# Replacements in a nanobody against a DUF6894 protein

The target is a DUF6894 domain-containing protein from Rhizobiaceae.

Target sequence: MPRYYFQIVERNAVLDDLDGADVASLAEARREAERAIREIAAEHLKIERKLELTSIQIRDEAGDVVASVTYDEAMDDILP

Starting nanobody, numbered sequentially along the chain: QVQLQESGGGLVQPGGSLRLSCAASGDITFFYYMGWYRQAPGHQRELVAVKSFFFYTHYTESVKGRFTISRDNARKMVYLQMNSLKPEDTAVYYCNAEAPGGRYSPSDAYDYWGQGTQVTVSS

Backbone model:
Amino acid sequence: MPRYYFQIVERNAVLDDLDGADVASLAEARREAERAIREIAAEHLKIERKLELTSIQIRDEAGDVVASVTYDEAMDDILP
Amino acid sequence: QVQLQESGGGLVQPGGSLRLSCAASGDITFFYYMGWYRQAPGHQRELVAVKSFFFYTHYTESVKGRFTISRDNARKMVYLQMNSLKPEDTAVYYCNAEAPGGRYSPSDAYDYWGQGTQVTVSS
Repeated sequence: MPRYYFQIVERNAVLDDLDGADVASLAEARREAERAIREIAAEHLKIERKLELTSIQIRDEAGDVVASVTYDEAMDDILP
Repeated sequence: QVQLQESGGGLVQPGGSLRLSCAASGDITFFYYMGWYRQAPGHQRELVAVKSFFFYTHYTESVKGRFTISRDNARKMVYLQMNSLKPEDTAVYYCNAEAPGGRYSPSDAYDYWGQGTQVTVSS
């Protein structure tokens, strides 16, 4: 299975995913990133905290960004 | 302030099962890692299992196939299902969580710890 790394991009920081995970496909990795963004956003609303996340970048083992999922893209997928 | 509260420890016979639970509370949006460590008398604390907010899961070799970590991200819970318990699993088990809030500040990057729950497997 391919290995992907989920880098959380925030306004003033980047959180690297040092461990990565084996995921069946890039399409599944994108769906996981979308789910993660929605979960993080929902928690920010529940505790009334400012959302710092702007996107999740998906990198392959070579370190190349193979996908980038923005907050807007993740929210658009749950609205028709 | 973040607090971790463990439950589910106890005394069990070899071959038995226990399920540990840990609830996180406090003003944190998410935990990048949640997991379990254990410490037996006279030993250093060792990692047992960790699960990231994403797909990543890791187990120390001595528990693979017997223990299963799981998370409920919405409730900020982490669980450890311990099956086929052995006397060498006897230890205090600590819940651990890492939050991204101090993520570029090394001393503020946060490792939060529970107070521990005793697991005793009597031979």

All structures and outcomes here come from computer prediction, and none has been measured in the laboratory.

## Phe30→Arg

Each variant is compared with the template, the best design so far, which at first is the starting nanobody. Its Phe30, in CDR1, rests against target Ile8 and Ile40.

With arginine there, computed binding goes down and the template stays. The variant cannot be placed reliably on the target, probably because a charged side chain is a poor partner for two isoleucines.

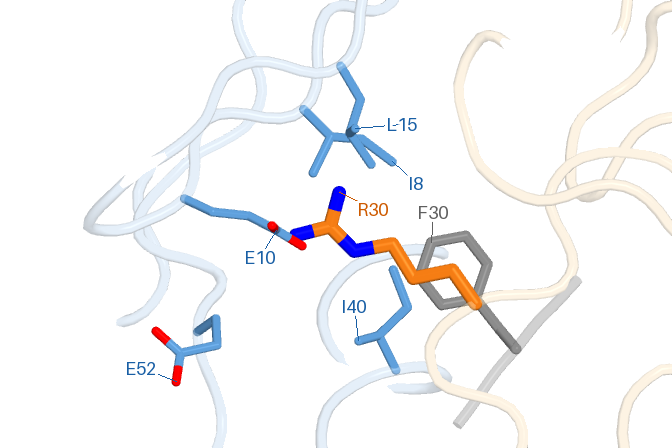
Phe30→Arg laid onto the template's pose near target Ile8, Glu10, Leu15 and Ile40, with the old side chain gray, the new one orange and target residues blue. The close-ups each come from a single predicted structure, whose polar contacts are dashed; the text follows the consensus of the predictions, so the two can differ.

## Ile28→Asn/Phe55→Pro/His58→Lys

In CDR1, Ile28 grazes target Glu43, Ile47 and Arg49. In CDR2, Phe55 lies against target Val23 and Glu32, while His58 has no consistent partner.

Predicted affinity increases, and this variant becomes the template. The nanobody repositions: the Asn28 backbone hydrogen-bonds to target Arg49, Pro55 keeps target Glu32, and Lys58 forms a salt bridge with target Asp17 and touches Asp19. A positive charge beside these aspartates plausibly helps, though no replacement is tested alone.

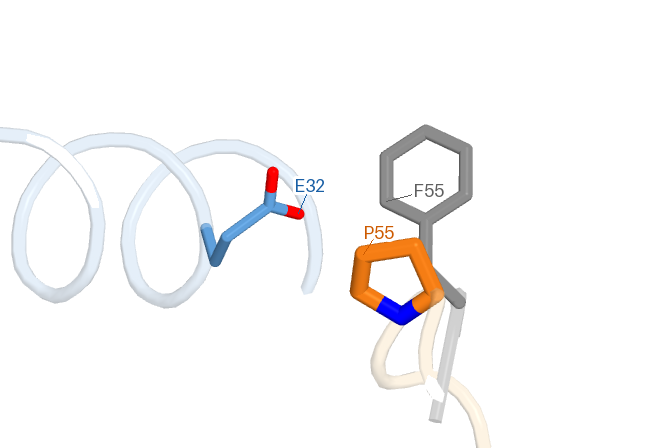
Phe55→Pro beside target Glu32, with the old binder laid onto the new pose.

## Tyr56→Leu

Tyr56, in CDR2, contacts target Phe6 and Ala21 and hydrogen-bonds to target Asp17.

Computed binding is essentially unchanged, so tyrosine stays. Leu56 gives up those contacts and only brushes target Glu32, while the binder's Lys58 picks up target Gly20. The ring and its hydrogen bond appear dispensable.

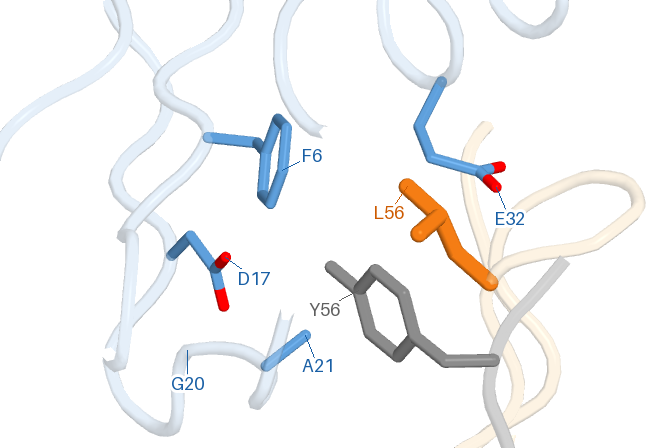
Tyr56→Leu with target Phe6, Asp17, Ala21 and Glu32.

## Phe53→Tyr/Phe54→Leu/Gly102→Arg

In CDR2, Phe53 leans on the target helix at Glu39, Ile40 and Glu43, and Phe54 meets target Phe6, Ala36 and Ile56. Gly102, in CDR3, skims target Ala13 and Leu15.

The result is a predicted gain, and all three are carried forward. Tyr53 retains target Glu39 and Ile40, Leu54 retains target Phe6 and Ala36, and Arg102 remains marginal. Leucine may fit this nonpolar site more comfortably, but the contacts do not explain the gain.

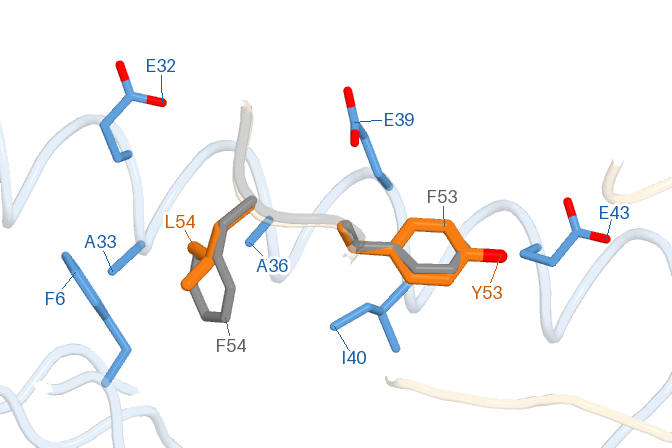
Phe53→Tyr and Phe54→Leu with target Phe6, Ala36, Glu39, Ile40 and Glu43.

## Tyr56→Gly/Arg103→Gly/Tyr104→Val

Tyr56 still sits against target Phe6 and Ala21. In CDR3, Arg103 holds no lasting contact and Tyr104 just reaches target Asn12.

Computed binding goes up, making this the template. The Gly56 backbone hydrogen-bonds to target Asp17, while Gly103 and Val104 touch little or nothing. In an altered pose, the binder's Tyr33 and Val50 reach target Leu18, and Asn28 releases target Arg49. Removing bulky side chains may let the nanobody settle closer to the loop carrying target Asp17.

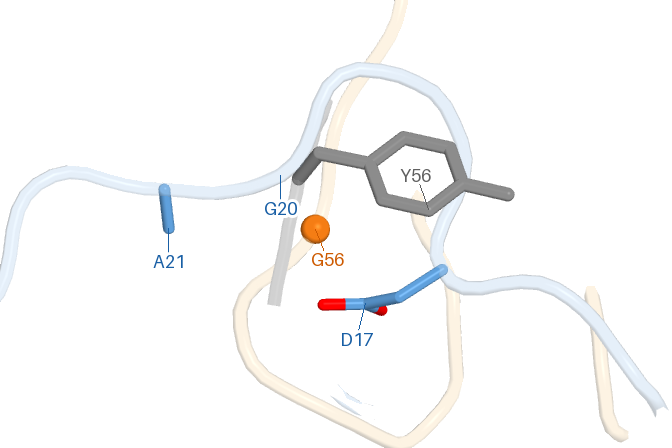
Tyr56→Gly near target Asp17, Gly20 and Ala21, with the old binder laid onto the new pose.

## Asn28→Gly/Leu54→Phe/Pro55→Glu

Asn28 lightly touches target Ile47 and Arg49. Leu54 nestles among target Phe6, Ile8 and Ile56, and Pro55 also contacts target Phe6.

Predicted affinity decreases sharply, and the variant is dropped. No dependable binding mode emerges. Phenylalanine at 54 was accommodated in earlier templates, so suspicion falls more on Glu55, which brings a negative charge to an acidic surface, though the effects cannot be separated.

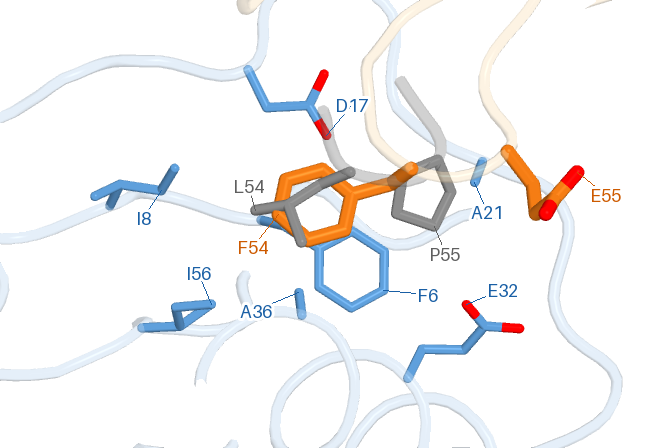
Leu54→Phe and Pro55→Glu with target Phe6, Ile8, Asp17, Glu32 and Ile56.

## Ser52→Asn/Tyr53→Trp/Pro100→Ser

Ser52, in CDR2, hydrogen-bonds to target Asp17 and touches Leu18. Tyr53 covers target Glu39 and Ile40, and Pro100, in CDR3, grazes target Arg49.

This combination gives a predicted loss and is set aside. Asn52 finds no stable partner, Trp53 extends to target Glu43, and Ser100 makes only faint contacts. The nanobody moves, separating its Tyr33 and Val50 from target Leu18 and its Leu54 from target Ile56. That lost packing may outweigh what the larger ring adds.

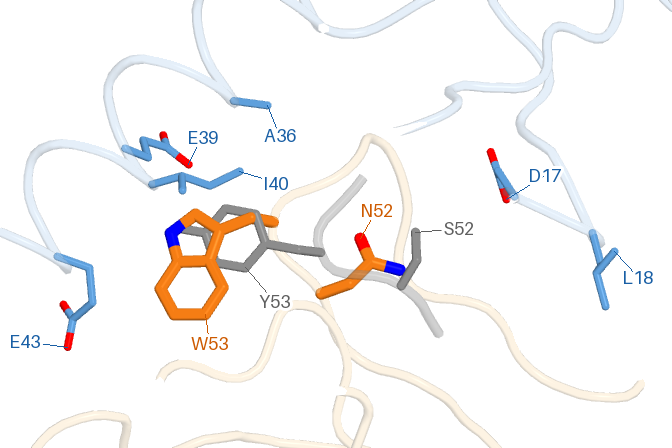
Ser52→Asn and Tyr53→Trp with target Asp17, Leu18, Glu39, Ile40 and Glu43.

## Ser52→Thr/Leu54→Ala/Tyr59→Asp

Ser52 engages target Asp17 and Leu18, Leu54 occupies the site formed by target Phe6, Ile8 and Ile56, and Tyr59, also in CDR2, brushes target Asp19.

Computed binding goes down steeply, and none of the three is kept. The complex is too uncertain to show contacts. Alanine would underfill the nonpolar site and Asp59 could repel target Asp19; either might contribute.

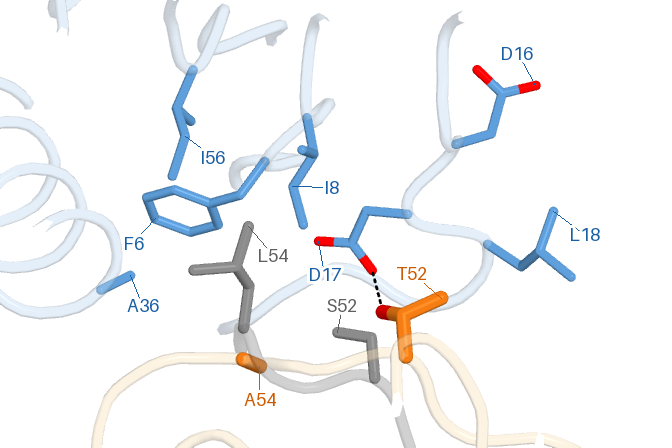
Ser52→Thr and Leu54→Ala with target Phe6, Ile8, Asp17, Leu18 and Ile56.

## Phe30→Trp/Tyr53→Phe

Both positions face the target helix, Phe30 at Ile40, Glu43 and His44, and Tyr53 at Glu39 and Ile40.

A large predicted loss leaves the template in place. Trp30 adds target Ile47 and a hydrogen bond to His44, and Phe53 adds target Glu43. However, the nanobody is displaced, losing its packing with target Leu18 and the bond from its Ser52 to target Asp17. The bulkier tryptophan may gain local contacts at the expense of the overall fit.

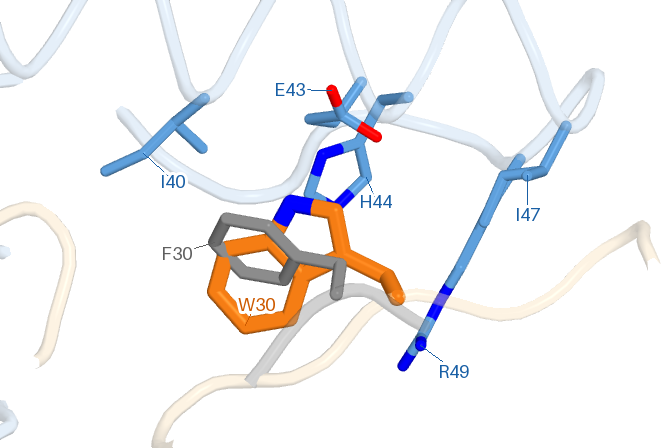
Phe30→Trp with target Ile40, Glu43, His44 and Ile47.

## Phe30→Tyr/Gly101→Leu/Gly103→Ala

Phe30 lies across target Ile40, Glu43 and His44. In CDR3, Gly101 has no regular partner and Gly103 skims target Arg49.

Predicted affinity decreases, so the template is retained. Tyr30 trades target Ile40 for Ile47, while Leu101 and Ala103 make no lasting contact. The binder's Tyr32 and Tyr33 lose hydrogen bonds to target Glu10 and Asp16, respectively. The added hydroxyl may unseat the ring, or replacing two glycines may constrain CDR3.

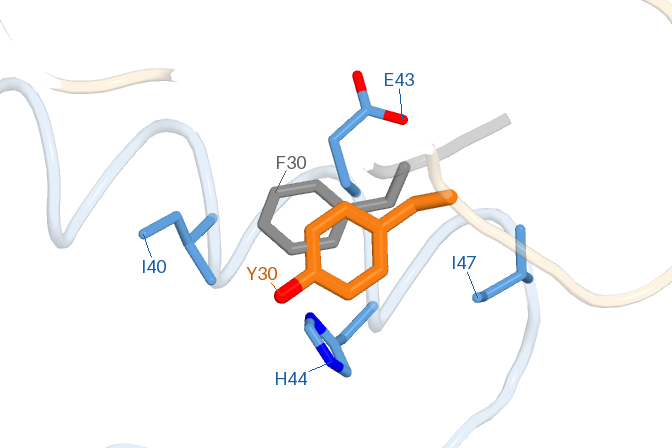
Phe30→Tyr with target Ile40, Glu43, His44 and Ile47.

## Pro100→Glu

Pro100 makes only glancing contact with target Arg49.

Predicted affinity holds about level, and proline stays. Glu100 forms no salt bridge with that arginine and merely brushes target Glu10, so the position seems peripheral in this pose.

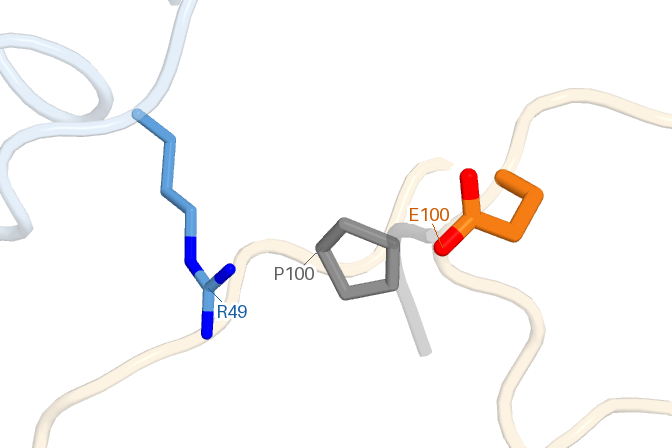
Pro100→Glu near target Arg49.

## Tyr53→His

Tyr53 rests on target Glu39 and Ile40.

Computed binding hardly moves, and tyrosine is kept. His53 preserves both contacts and hydrogen-bonds to target Glu43. In the binder's framework, Lys76 loses its salt bridge to that glutamate, while Asn73 gains a hydrogen bond to target Glu39. These exchanges may roughly cancel.

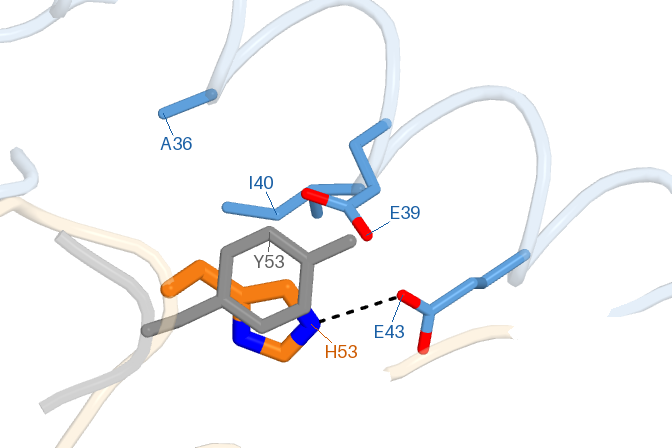
Tyr53→His with target Ala36, Glu39, Ile40 and Glu43.

## Tyr32→Gln/Pro55→Asp/Gly56→Asp

Tyr32, in CDR1, contacts target Ile8 and Leu15 and hydrogen-bonds to Glu10. Pro55 touches target Phe6, and the Gly56 backbone bonds to target Asp17.

The predicted loss is severe, and the variant is discarded without a credible complex. The new aspartates are plausibly repelled by target Asp17, Asp19 and Glu32, although losing the ring at binder position 32 may also matter.

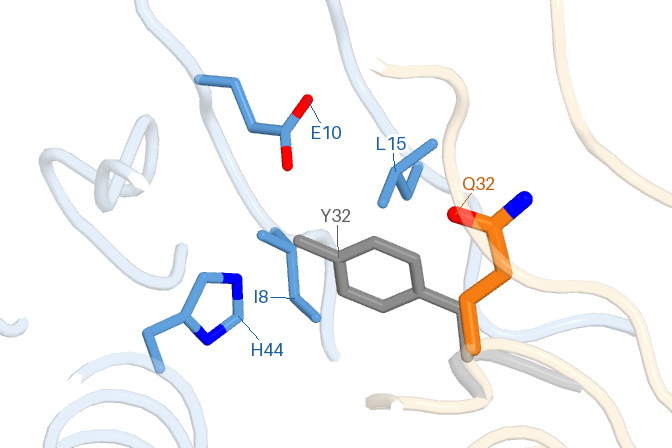
Tyr32→Gln laid onto the template's pose near target Ile8, Glu10, Leu15 and His44.

## Tyr33→Thr

Tyr33, in CDR1, hydrogen-bonds to the backbone of target Asp16 and lies against Leu18.

Predicted affinity increases, and threonine enters the template. Thr33 itself has no persistent contact. The nanobody reorients, its Val50 and Ser52 letting go of the target's Asp17–Leu18 stretch. Its Tyr32 gains packing with target Glu10 and Ile40, and Asn28 regains its backbone bond to target Arg49. The smaller side chain apparently permits a better seating, so the Leu18 contacts were not indispensable.

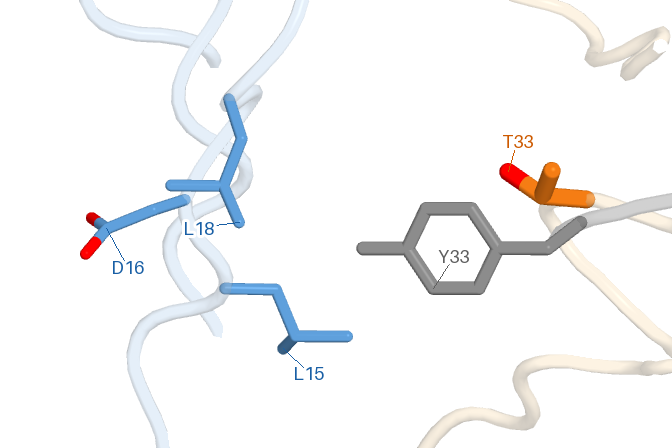
Tyr33→Thr with target Leu15, Asp16 and Leu18.

## Pro100→Asn

In the current template, Pro100 contacts target Glu52.

Computed binding goes down, so proline remains. Asn100 only grazes target Leu15, and the neighboring Gly101 loses a backbone hydrogen bond to target Glu10. Proline's rigidity may help shape CDR3 in this pose, even though glutamate was tolerated in the earlier one.

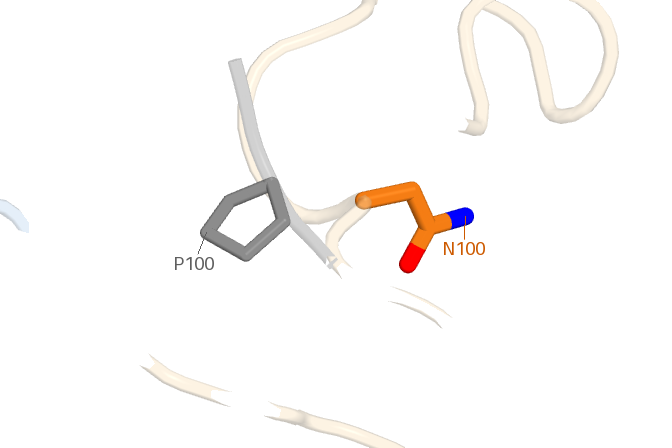
Pro100→Asn with the old binder laid onto the new pose and no target residue near enough to draw.

## Asn28→Tyr/Thr29→Met/Pro106→Tyr

Asn28 touches target Arg49 and bonds to it through the backbone. Thr29, beside it in CDR1, skims target Ile47 and Arg49, while Pro106, in CDR3, has no consistent contact.

Predicted affinity decreases markedly, and the template stands. Tyr28 meets target Ile47 instead, and Met29 and Tyr106 find no stable partners. In a changed pose, the binder's Phe30 leaves target His44, and Tyr32 loses target Ile8 and its bond to Glu10. The added bulk may push CDR1 out of register.

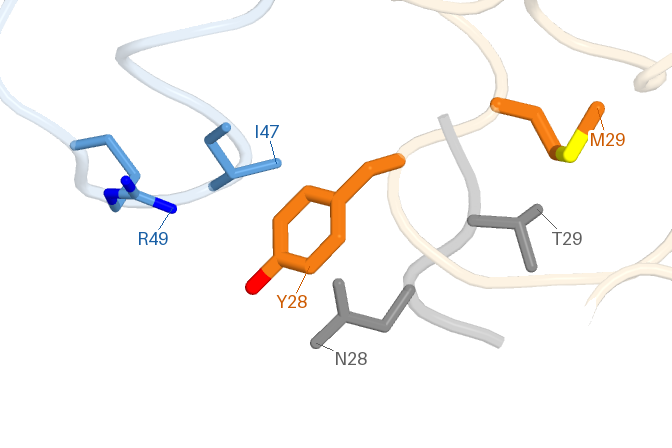
Asn28→Tyr and Thr29→Met near target Ile47 and Arg49, with the old binder laid onto the new pose.

## Tyr32→His/Pro106→Leu

Tyr32 contacts target Ile8, Leu15 and Ile40 and hydrogen-bonds to Glu10. Pro106 remains unengaged.

Computed binding goes up, and both replacements join the template. His32 touches the target only lightly, while Leu106 lies against target Glu10 and bonds to it through the backbone. As the nanobody resettles, its Pro100 and Val104 engage target Arg49 in place of Asn28, and Lys58 forms a salt bridge with target Asp19. The smaller ring may make room for CDR3, but neither replacement can be credited alone.

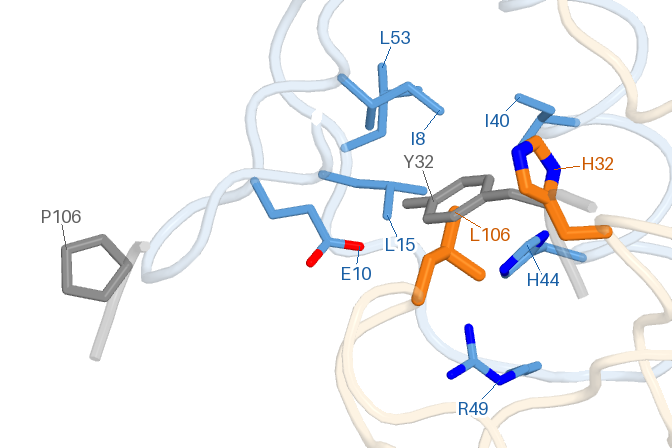
Tyr32→His and Pro106→Leu with target Ile8, Glu10, Leu15, Ile40 and Arg49.

## Thr29→Val

Thr29 makes slight contact with target Ile47.

Exchanging its hydroxyl for a methyl brings a predicted loss, so threonine stays. Val29 touches the same residue just as lightly. Farther away, the binder's Leu106 gains target Ile8, but Pro100 and Val104 lose target Arg49. The effect seems indirect, and the local contacts do not account for it.

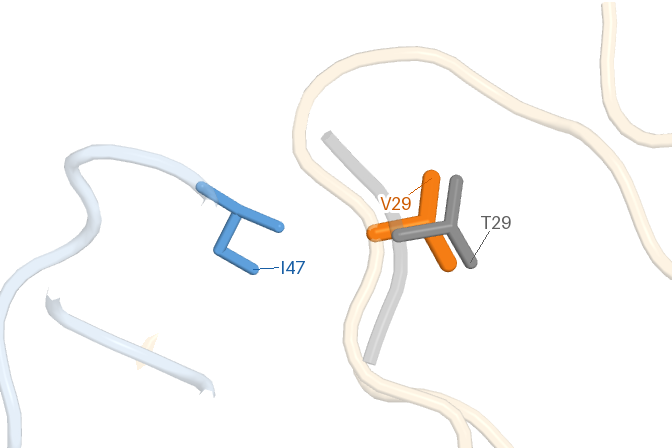
Thr29→Val beside target Ile47.

## The final design and what the target favors

The best design is the template that emerged from Tyr32→His/Pro106→Leu. Its interface is confidently modelled, and its predicted affinity is far above the starting nanobody's.

Final sequence: QVQLQESGGGLVQPGGSLRLSCAASGDNTFFHTMGWYRQAPGHQRELVAVKSYLPGTKYTESVKGRFTISRDNARKMVYLQMNSLKPEDTAVYYCNAEAPGRGVSLSDAYDYWGQGTQVTVSS

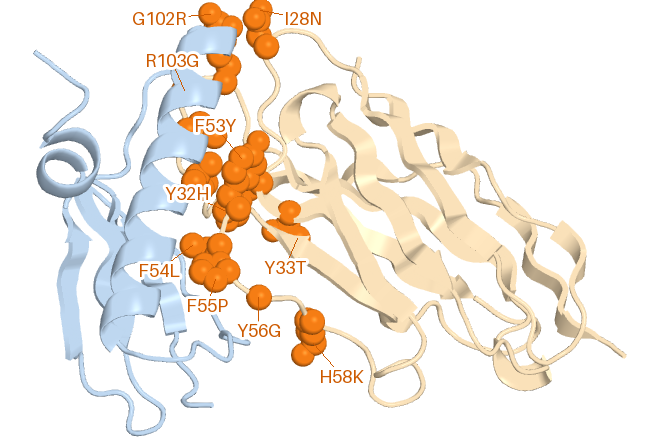
The final complex, with the target pale blue, the binder pale orange and side chains that differ from the start as orange spheres.

The predictions favor a nonpolar core of moderately sized side chains. The binder's Phe30 covers target Ile40, Glu43 and His44, and every variant that replaces it does worse. Position 53 suits a ring against target Glu39 and Ile40, with tyrosine and histidine about equal. Leu54 and Pro55 cover target Phe6, and the leucine also reaches Ile8.

Around that core, the predictions favor lysine at binder position 58, facing target Asp19, and a CDR3 that presents its backbone to charged residues. Gly101 and Val104 bond this way to target Arg49, with Pro100 alongside, and Leu106 bonds to target Glu10, joined by Ser105. A small residue at binder position 33 is preferred, as is threonine over valine at 29.

The computed results argue against arginine or larger rings at binder position 30, acidic residues at 55, 56 and 59, alanine at 54, and extra bulk at 28 and 29, though most of these warnings come from combined replacements. Extra local contacts do not guarantee a predicted gain, and removing a contacting side chain can help when the rest of the nanobody finds a better position.